# A minibinder for a Thermoprotei nucleotidyltransferase domain-containing protein

Target sequence: MQRRSLNTLKNFLRSRANSLRKRPYLIRKFLNELVCLLGHEATVIVFGGRGSLDTIYSSEPRDLDLMVIVKDNVSKAEELIYNVKPRTLPADIIVLKLDTFNPCKGVLRNMLKKHIIIHDGLGIKSLIDKCVHVI

Starting binder: MTLFEEAKRLQSELINSGDDDEIDQELLAELREVMKKMQAQRETYAPYQREMLDQAIRFYRKYLGGLQ

In silico complex, binder last:
Amino acid sequence: MQRRSLNTLKNFLRSRANSLRKRPYLIRKFLNELVCLLGHEATVIVFGGRGSLDTIYSSEPRDLDLMVIVKDNVSKAEELIYNVKPRTLPADIIVLKLDTFNPCKGVLRNMLKKHIIIHDGLGIKSLIDKCVHVI
Amino acid sequence: MTLFEEAKRLQSELINSGDDDEIDQELLAELREVMKKMQAQRETYAPYQREMLDQAIRFYRKYLGGLQ
């Protein structure tokens, strides 16, 4: 029986450390590209663990939780988003249609307890603020 | 309707219809079965479709399926 080499473990740890170092840059680049790509067709929200000003661009090993609200054509938006997402950026991306979006509902309200609206192309910030009290 | 479309419909229904204290267990079971079928066919999917499947599984685990 052969033991796993220390060089294999060292390479794994180095690769992980490098990936975490790049994470703030990858998040900024991805969100900027999304805003340019989606424009006035979408509202882009970071929520969950990165849903505050001091955590959104941290180098911590925390996934990017992203919510994108679109007027229609959810499938097209998903395709566009995943085609520009960096493969090395762990992200949980939820695309929702505006006509059924109700942030006062318990599941959505709970998901949005911590959030930052990156871009409000649909003009729905006040709708969200009425249901979710984040300062 | 494709399995991806069915999964997205179920996910949307769960998000928009449920509340914190009462998640529709029949819809959860349907979504879990759809994701199971999608996982069985994973090797036939394009890379972005596999990533969407992985996202659906993480979403289920994180926000819908934590009540056991």
């Amino acid at each position: 029986m052969q033991r796993r080499s220390l060089n294999t473990l060292k390479n794994f740890l180095r690769s992980r450390a490098n990936s975490l170092r790049k994470r703030p840059y990858l998040i900024r680049k991805f969100l900027n590209e999304l805003v340019c790509l989606l424009g006035h067709e979408a509202t882009v929200i970071v929520f969950g663990g990165r849903g505050s000003l001091d955590t959104i661009y941290s180098s911590e090993p925390r996934d990017l939780d992203l919510m994108v609200i679109v007027k229609d054509n959810v499938s097209k938006a998903e395709e566009l988003i995943y085609n520009v997402k960096p493969r090395t950026l762990p992200a949980d991306i939820i695309v929702l249609k505006l006509d059924t979006f109700n942030p006062c509902k318990g599941v959505l309200r709970n998901m949005l307890k911590k959030h930052i609206i990156i871009h409000d192309g649909l003009g729905i910030k006040s709708l969200i603020d009425k249901c979710v009290h984040v300062i | 309707m494709t399995l991806f479309e069915e999964a997205k419909r179920l996910q949307s229904e769960l998000i928009n219809s449920g509340d914190d204290d009462e998640i529709d267990q029949e819809l959860l079971a349907e979504l879990r079965e759809v994701m199971k079928k999608m996982q069985a066919q994973r090797e036939t999917y394009a890379p972005y479709q596999r990533e969407m499947l992985d996202q659906a599984i993480r979403f289920y685990r994180k926000y819908l399926g934590g009540l056991q």

All structures and binding effects described here were computed, not measured.

## The binder's first loop and flanking helices

Round 1 tried Asp20→Pro in the binder's first loop, and predicted binding stayed about the same. Neither version had a reliable placement on the target, so the starting design remained the template, the best design so far and the basis for each new round.

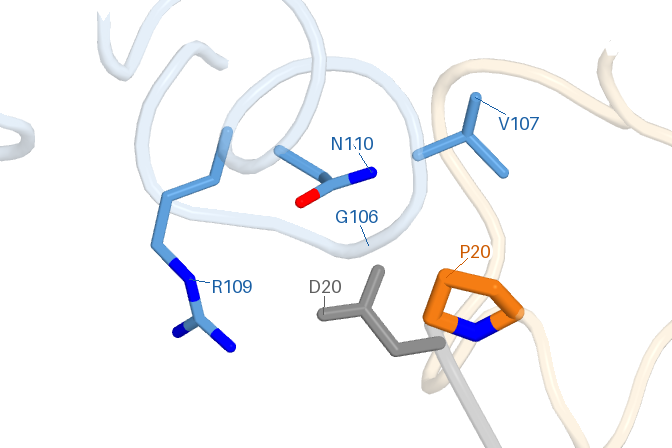
Asp20→Pro near target Gly106, Val107, Arg109 and Asn110, with the old side chain gray, the new one orange and target residues blue. Throughout, dashed lines are the polar contacts of just the one model drawn; some don't hold up in repeat predictions, and the text doesn't count them.

Round 2 paired Ile15→Glu with Arg58→Phe, and the predicted verdict on binding was worse. One substitution added a charge to helix 1 and the other removed one from helix 3, but without a trustworthy complex neither could be blamed.

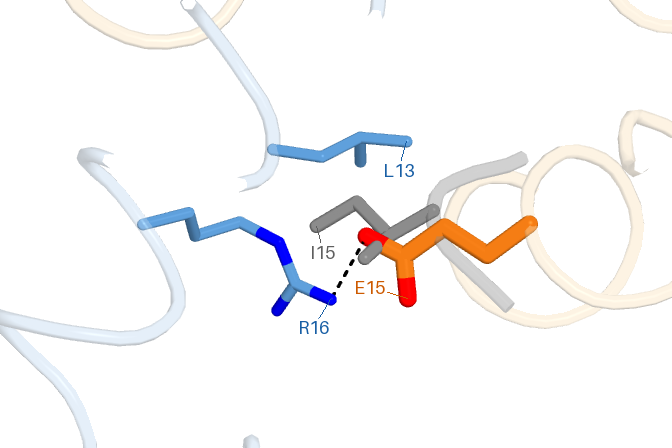
Ile15→Glu near target Leu13 and Arg16, with the old binder laid onto the new pose.

Carrying Gly18→Leu in round 3, the binder was predicted to bind worse than the template. Leucine restricts a loop more than glycine does, but the docking was too uncertain to explain the loss.

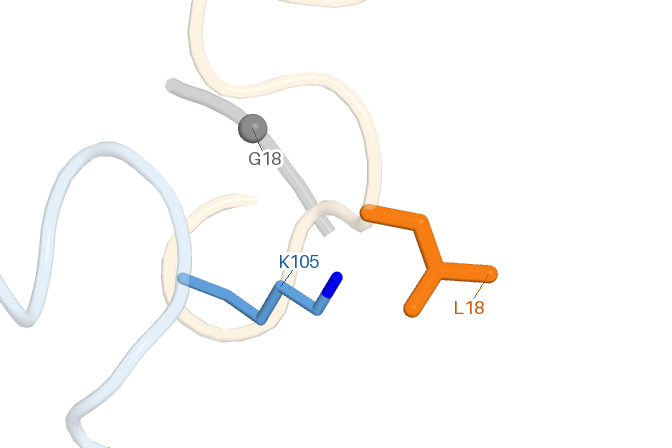
Gly18→Leu near target Lys105, with the old binder laid onto the new pose.

Applied in round 4, Arg58→Gln and Phe59→Leu were predicted to be neutral for binding. Helix 3 lost a charge and an aromatic ring, and the binder still found no convincing position.

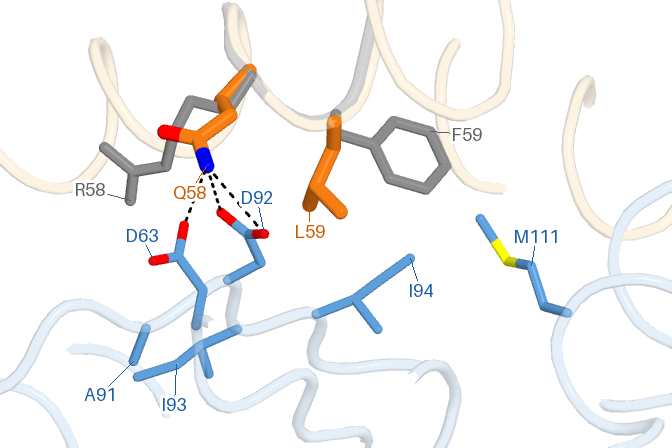
Arg58→Gln and Phe59→Leu near target Asp63, Ala91, Asp92, Ile93, Ile94 and Met111.

With Ile15→Ala in round 5, the modelled binder held the target more loosely. The placement was again unreliable, though this and round 2 suggested that position 15 needed hydrophobic bulk.

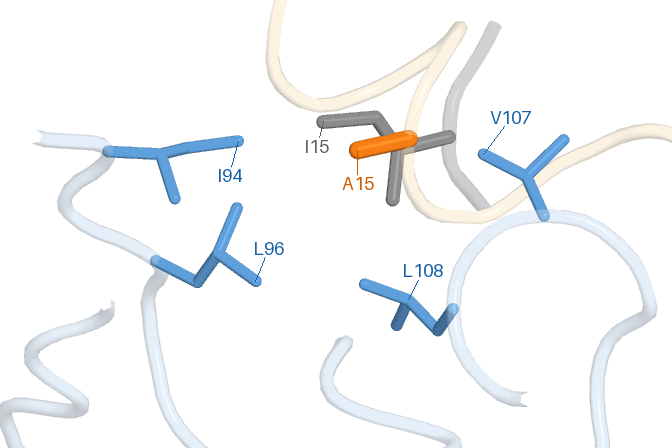
Ile15→Ala near target Ile94, Leu96, Val107 and Leu108.

## The target's Glu78 helix and Ile94 strand

Round 6 made Met52→Val, and predicted binding improved. A credible complex appeared for the first time, with the binder's Val52 resting against target Glu78 and Tyr82. The compact side chain may have let helix 3 settle against the target helix more readily than long, flexible methionine did. This became the template.

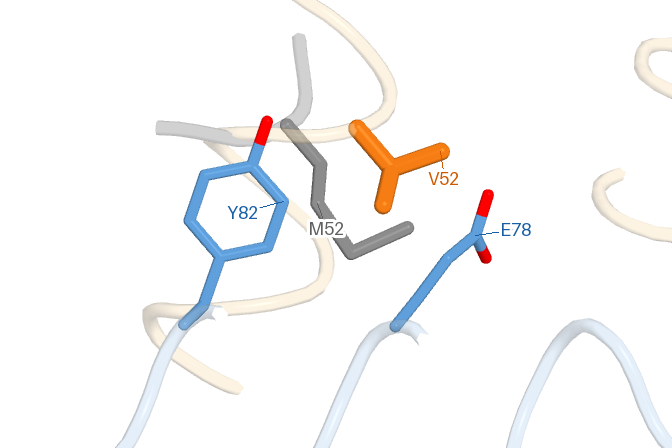
Met52→Val beside target Glu78 and Tyr82.

Carrying Lys8→Gln and Gln55→Arg in round 7, the binder was expected to bind worse than the template. Position 8 gave up its salt bridge with target Glu78 and lay against Val74 instead. Position 55 traded contact with target Ile93 for contact with Asp92 and a hydrogen bond to the Ala91 backbone, but brought its positive charge near Lys85. Either electrostatic change could have been costly.

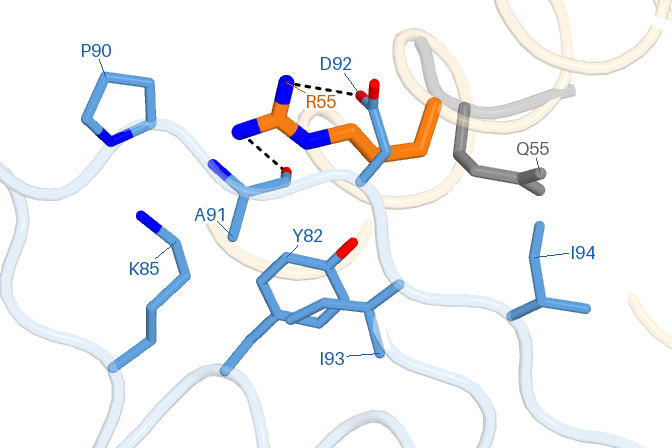
Gln55→Arg among target Tyr82, Lys85, Ala91, Asp92 and Ile93.

In round 8, Gln11→Phe and Asp19→Gln were predicted to be detrimental. The binder's Phe11 packed against target Ile94, which glutamine had only grazed. However, position 19 lost its faint contact with target Gly106, and binder Gly18 lost a backbone hydrogen bond to that residue. The extra packing apparently did not compensate.

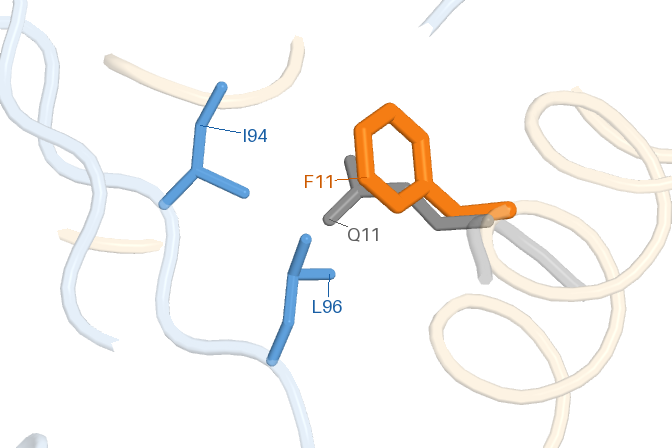
Gln11→Phe beside target Ile94 and Leu96.

Once Ile15→Leu was introduced in round 9, the binder was predicted to bind far more tightly. Isoleucine had packed against target Leu108 and made a backbone hydrogen bond to it. Leucine reached Leu96, Val107 and Leu108, with backbone bonds to both Val107 and Leu108. Binder Gln11 also settled against target Ile94, although the Gly18 bond to target Gly106 disappeared.

The two side chains are isomers, so shape was the likely cause: leucine branches farther from the backbone and seemed to fit this hydrophobic patch better. It was carried forward.

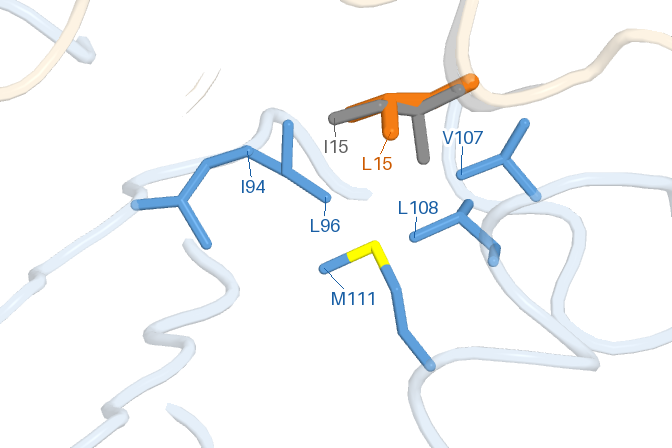
Ile15→Leu among target Ile94, Leu96, Val107, Leu108 and Met111.

Round 10 combined Lys8→Asn with Gln55→Asn, and the computed verdict was improved binding. Asn8 retained lysine's contact with target Val74 and hydrogen bond to the Val95 backbone, while losing the Glu78 salt bridge, which was evidently dispensable here. Asn55 left target Asp92, kept its packing and backbone bond with Ile93, and added a hydrogen bond to Tyr82.

Elsewhere, binder Ser12 bonded to target Thr100, and Leu15 reached Met111 but lost its Val107 backbone bond. Short amides seemed to suit the exposed strand backbone, though the credit could not be divided. Both entered the template.

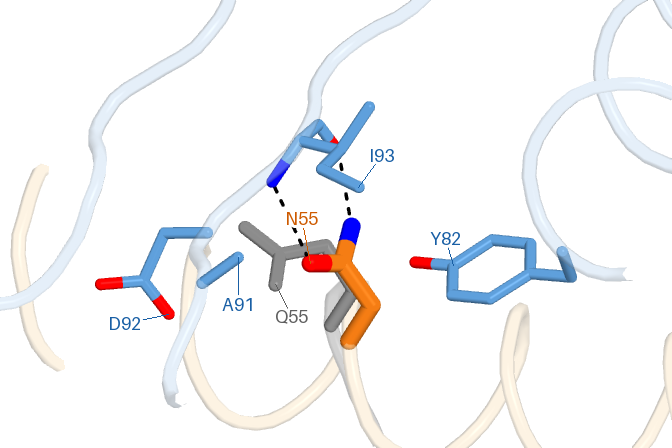
Gln55→Asn beside target Tyr82, Ala91, Asp92 and Ile93.

## The target's Thr100 loop and the surface around Met111

Carrying Asn8→Phe and Asn16→Trp in round 11, the binder was predicted to bind worse than the template. Phe8 lay against target Val74, Leu96 and Lys97, and Trp16 spread across Thr100, Phe101, Asn102 and Lys105. The asparagines' hydrogen bonds to the target backbone at Val95, Thr100 and Asn102 were gone, as was binder Leu15's bond to Leu108. Broader contact was probably a poor exchange for them.

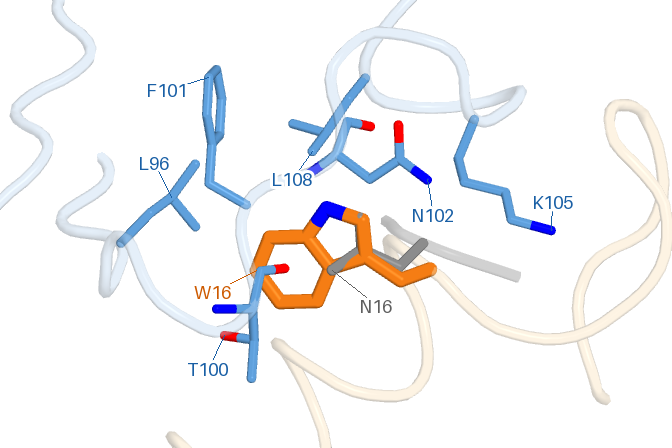
Asn16→Trp beside target Thr100, Phe101, Asn102 and Lys105.

Applied in round 12, Glu51→Val and Tyr63→Lys were predicted to harm binding. Valine touched target Tyr82 just as glutamate had. Tyr63 had packed against target Phe47 and Met111 and hydrogen-bonded to Asp65, whereas lysine found no lasting partner, and binder Lys62 lost its salt bridge to Asp65 too. Removing the ring was the likelier cause, though it was not tested alone.

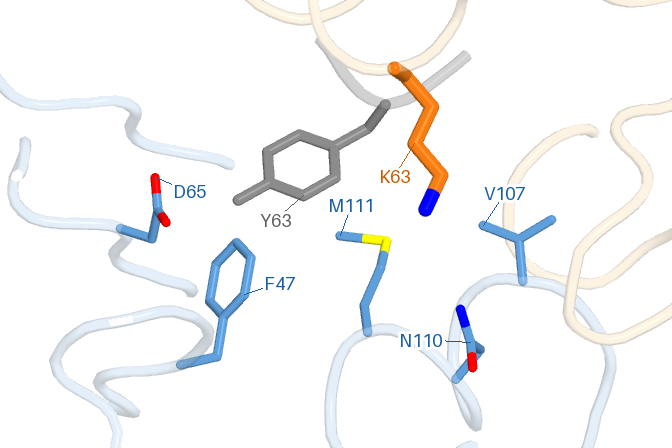
Tyr63→Lys near target Phe47, Asp65 and Met111.

With Gly18→Phe and Asp21→Gln in round 13, the modelled binder held the target about as before. Glycine had brushed target Gly106, and phenylalanine packed against Val107, but binder Leu15 lost touch with Met111, perhaps offsetting the gain. Position 21 had no persistent contact in either form. The template was unchanged.

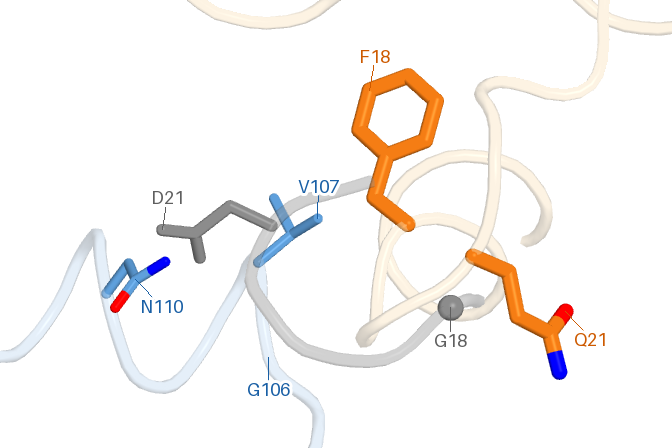
Gly18→Phe and Asp21→Gln near target Gly106, Val107 and Asn110.

## The binder's helices and connecting loop

Round 14 tried Glu30→Gln, and predicted binding held steady. Neither side chain at this helix 2 position engaged the target. Binder Gln11 gained contact with target Ile94 and Leu15 lost its backbone bond to Leu108, with no net benefit.

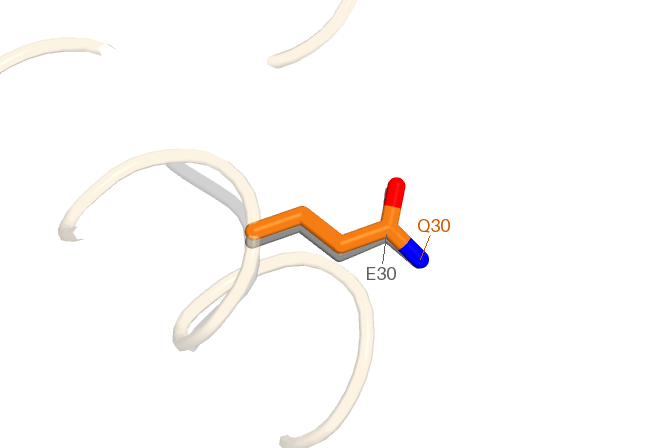
Glu30→Gln, with no target residue close enough to be drawn.

Carrying Asn8→Leu and Phe59→Asp in round 15, the binder was predicted to bind far worse than the template, and no reliable complex remained. Leucine's side chain could not reproduce Asn8's hydrogen bond to target Val95. Aspartate put a charge where Phe59 had covered target Ile94 and Met111, which would be costly to bury. Either or both could have been responsible.

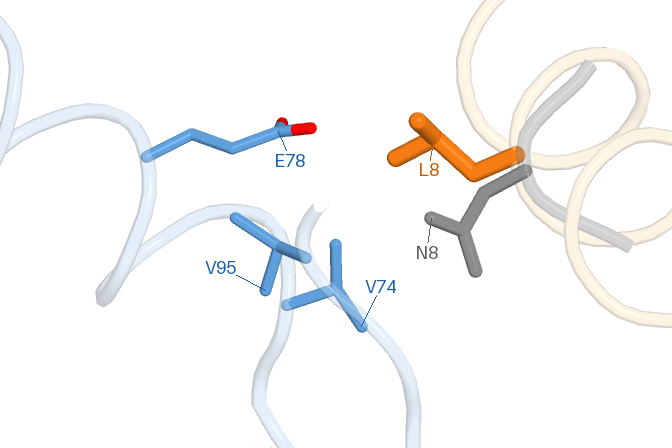
Asn8→Leu near target Val74, Glu78 and Val95, with the variant laid onto the earlier design's pose.

In round 16, Ile23→Met was predicted to be neutral. Both versions of this binder loop residue only skimmed target Val107, which probably left little to gain, and the substitution was not kept.

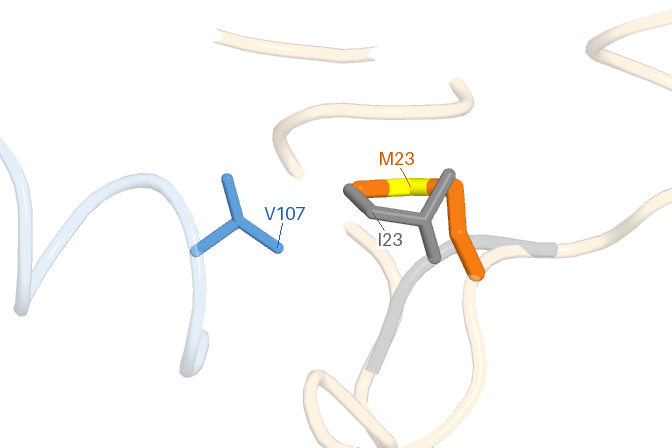
Ile23→Met near target Val107.

Once Asn16→Gln and Phe59→Ile were introduced in round 17, the binder was expected to bind more tightly. Gln16 preserved the hydrogen bonds to the target backbone at Thr100 and Asn102, and its longer side chain also packed against Leu108. Ile59 stayed on target Ile94, exchanging Met111 for Asp92.

Binder Leu15 regained its backbone bond to target Val107 and Asn55 packed against Tyr82, while contacts with Leu96, Glu78 and Thr100 were lost by binder Leu15, Tyr48 and Ser12, respectively. Adding packing while keeping the backbone bonds plausibly helped, although neither substitution was isolated. The pair became the template.

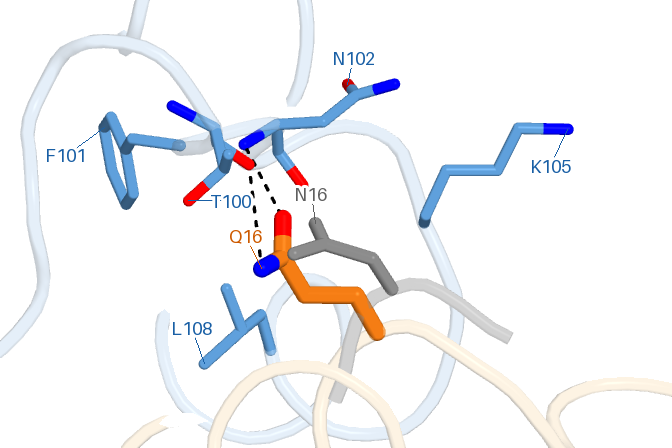
Asn16→Gln beside target Thr100, Phe101, Asn102, Lys105 and Leu108.

Round 18 made Asn8→Asp and Leu15→Pro, and predicted binding worsened sharply, leaving no dependable placement. Aspartate lacks the side-chain donor that Asn8 offered the target's Val95 backbone. Proline could distort helix 1, and it removed the leucine that had covered target Ile94, Val107, Leu108 and Met111. The two effects could not be separated.

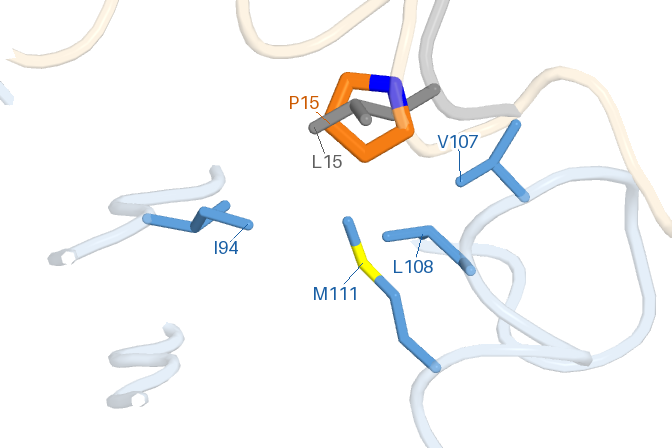
Leu15→Pro near target Ile94, Val107, Leu108 and Met111, with the variant laid onto the earlier design's pose.

Carrying Ile57→Lys in round 19, the binder was predicted to bind like the template. Although position 57 sat in helix 3 among contacting residues, neither side chain made lasting contact with the target, and the substitution was left out.

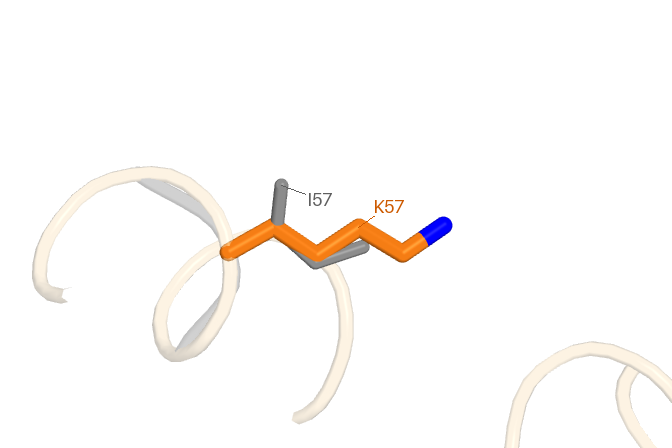
Ile57→Lys, with no target residue close enough to be drawn.

## What the target wants

The best design came from round 17 and carried Lys8→Asn, Ile15→Leu, Asn16→Gln, Met52→Val, Gln55→Asn and Phe59→Ile. It had a confidently modelled interface and was predicted to bind far better than the starting design.

Final binder: MTLFEEANRLQSELLQSGDDDEIDQELLAELREVMKKMQAQRETYAPYQREVLDNAIRIYRKYLGGLQ

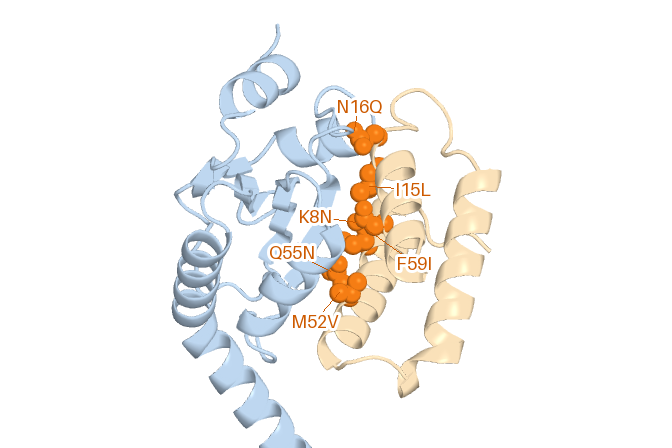
The final complex, with the target pale blue, the binder pale orange and side chains that differ from the start as orange spheres.

The predictions favored well-fitted hydrophobic side chains on the binder: above all leucine at 15, against target Ile94, Val107, Leu108 and Met111, and valine at 52, against Glu78 and Tyr82. Isoleucine at 59 and tyrosine at 63 extended this packing over target Ile94, Phe47 and Met111.

Around these, they favored neutral amides able to hydrogen-bond to the target backbone: binder Asn8 to Val95, Gln16 to Thr100 and Asn102, and Asn55 to Ile93. That evidence came from paired substitutions. The final model also had salt bridges from binder Arg58 to target Asp92 and from Lys62 to Asp65 and Asp92, though their value was not isolated.

The predictions argued against alanine at binder position 15. Less certainly, because the substitutions came in pairs, they disfavored glutamate or proline there, hydrophobic or acidic residues at 8, tryptophan at 16, arginine at 55, and charges at 59 or 63. The substitutions tried at 20, 23, 30 and 57 made little predicted difference.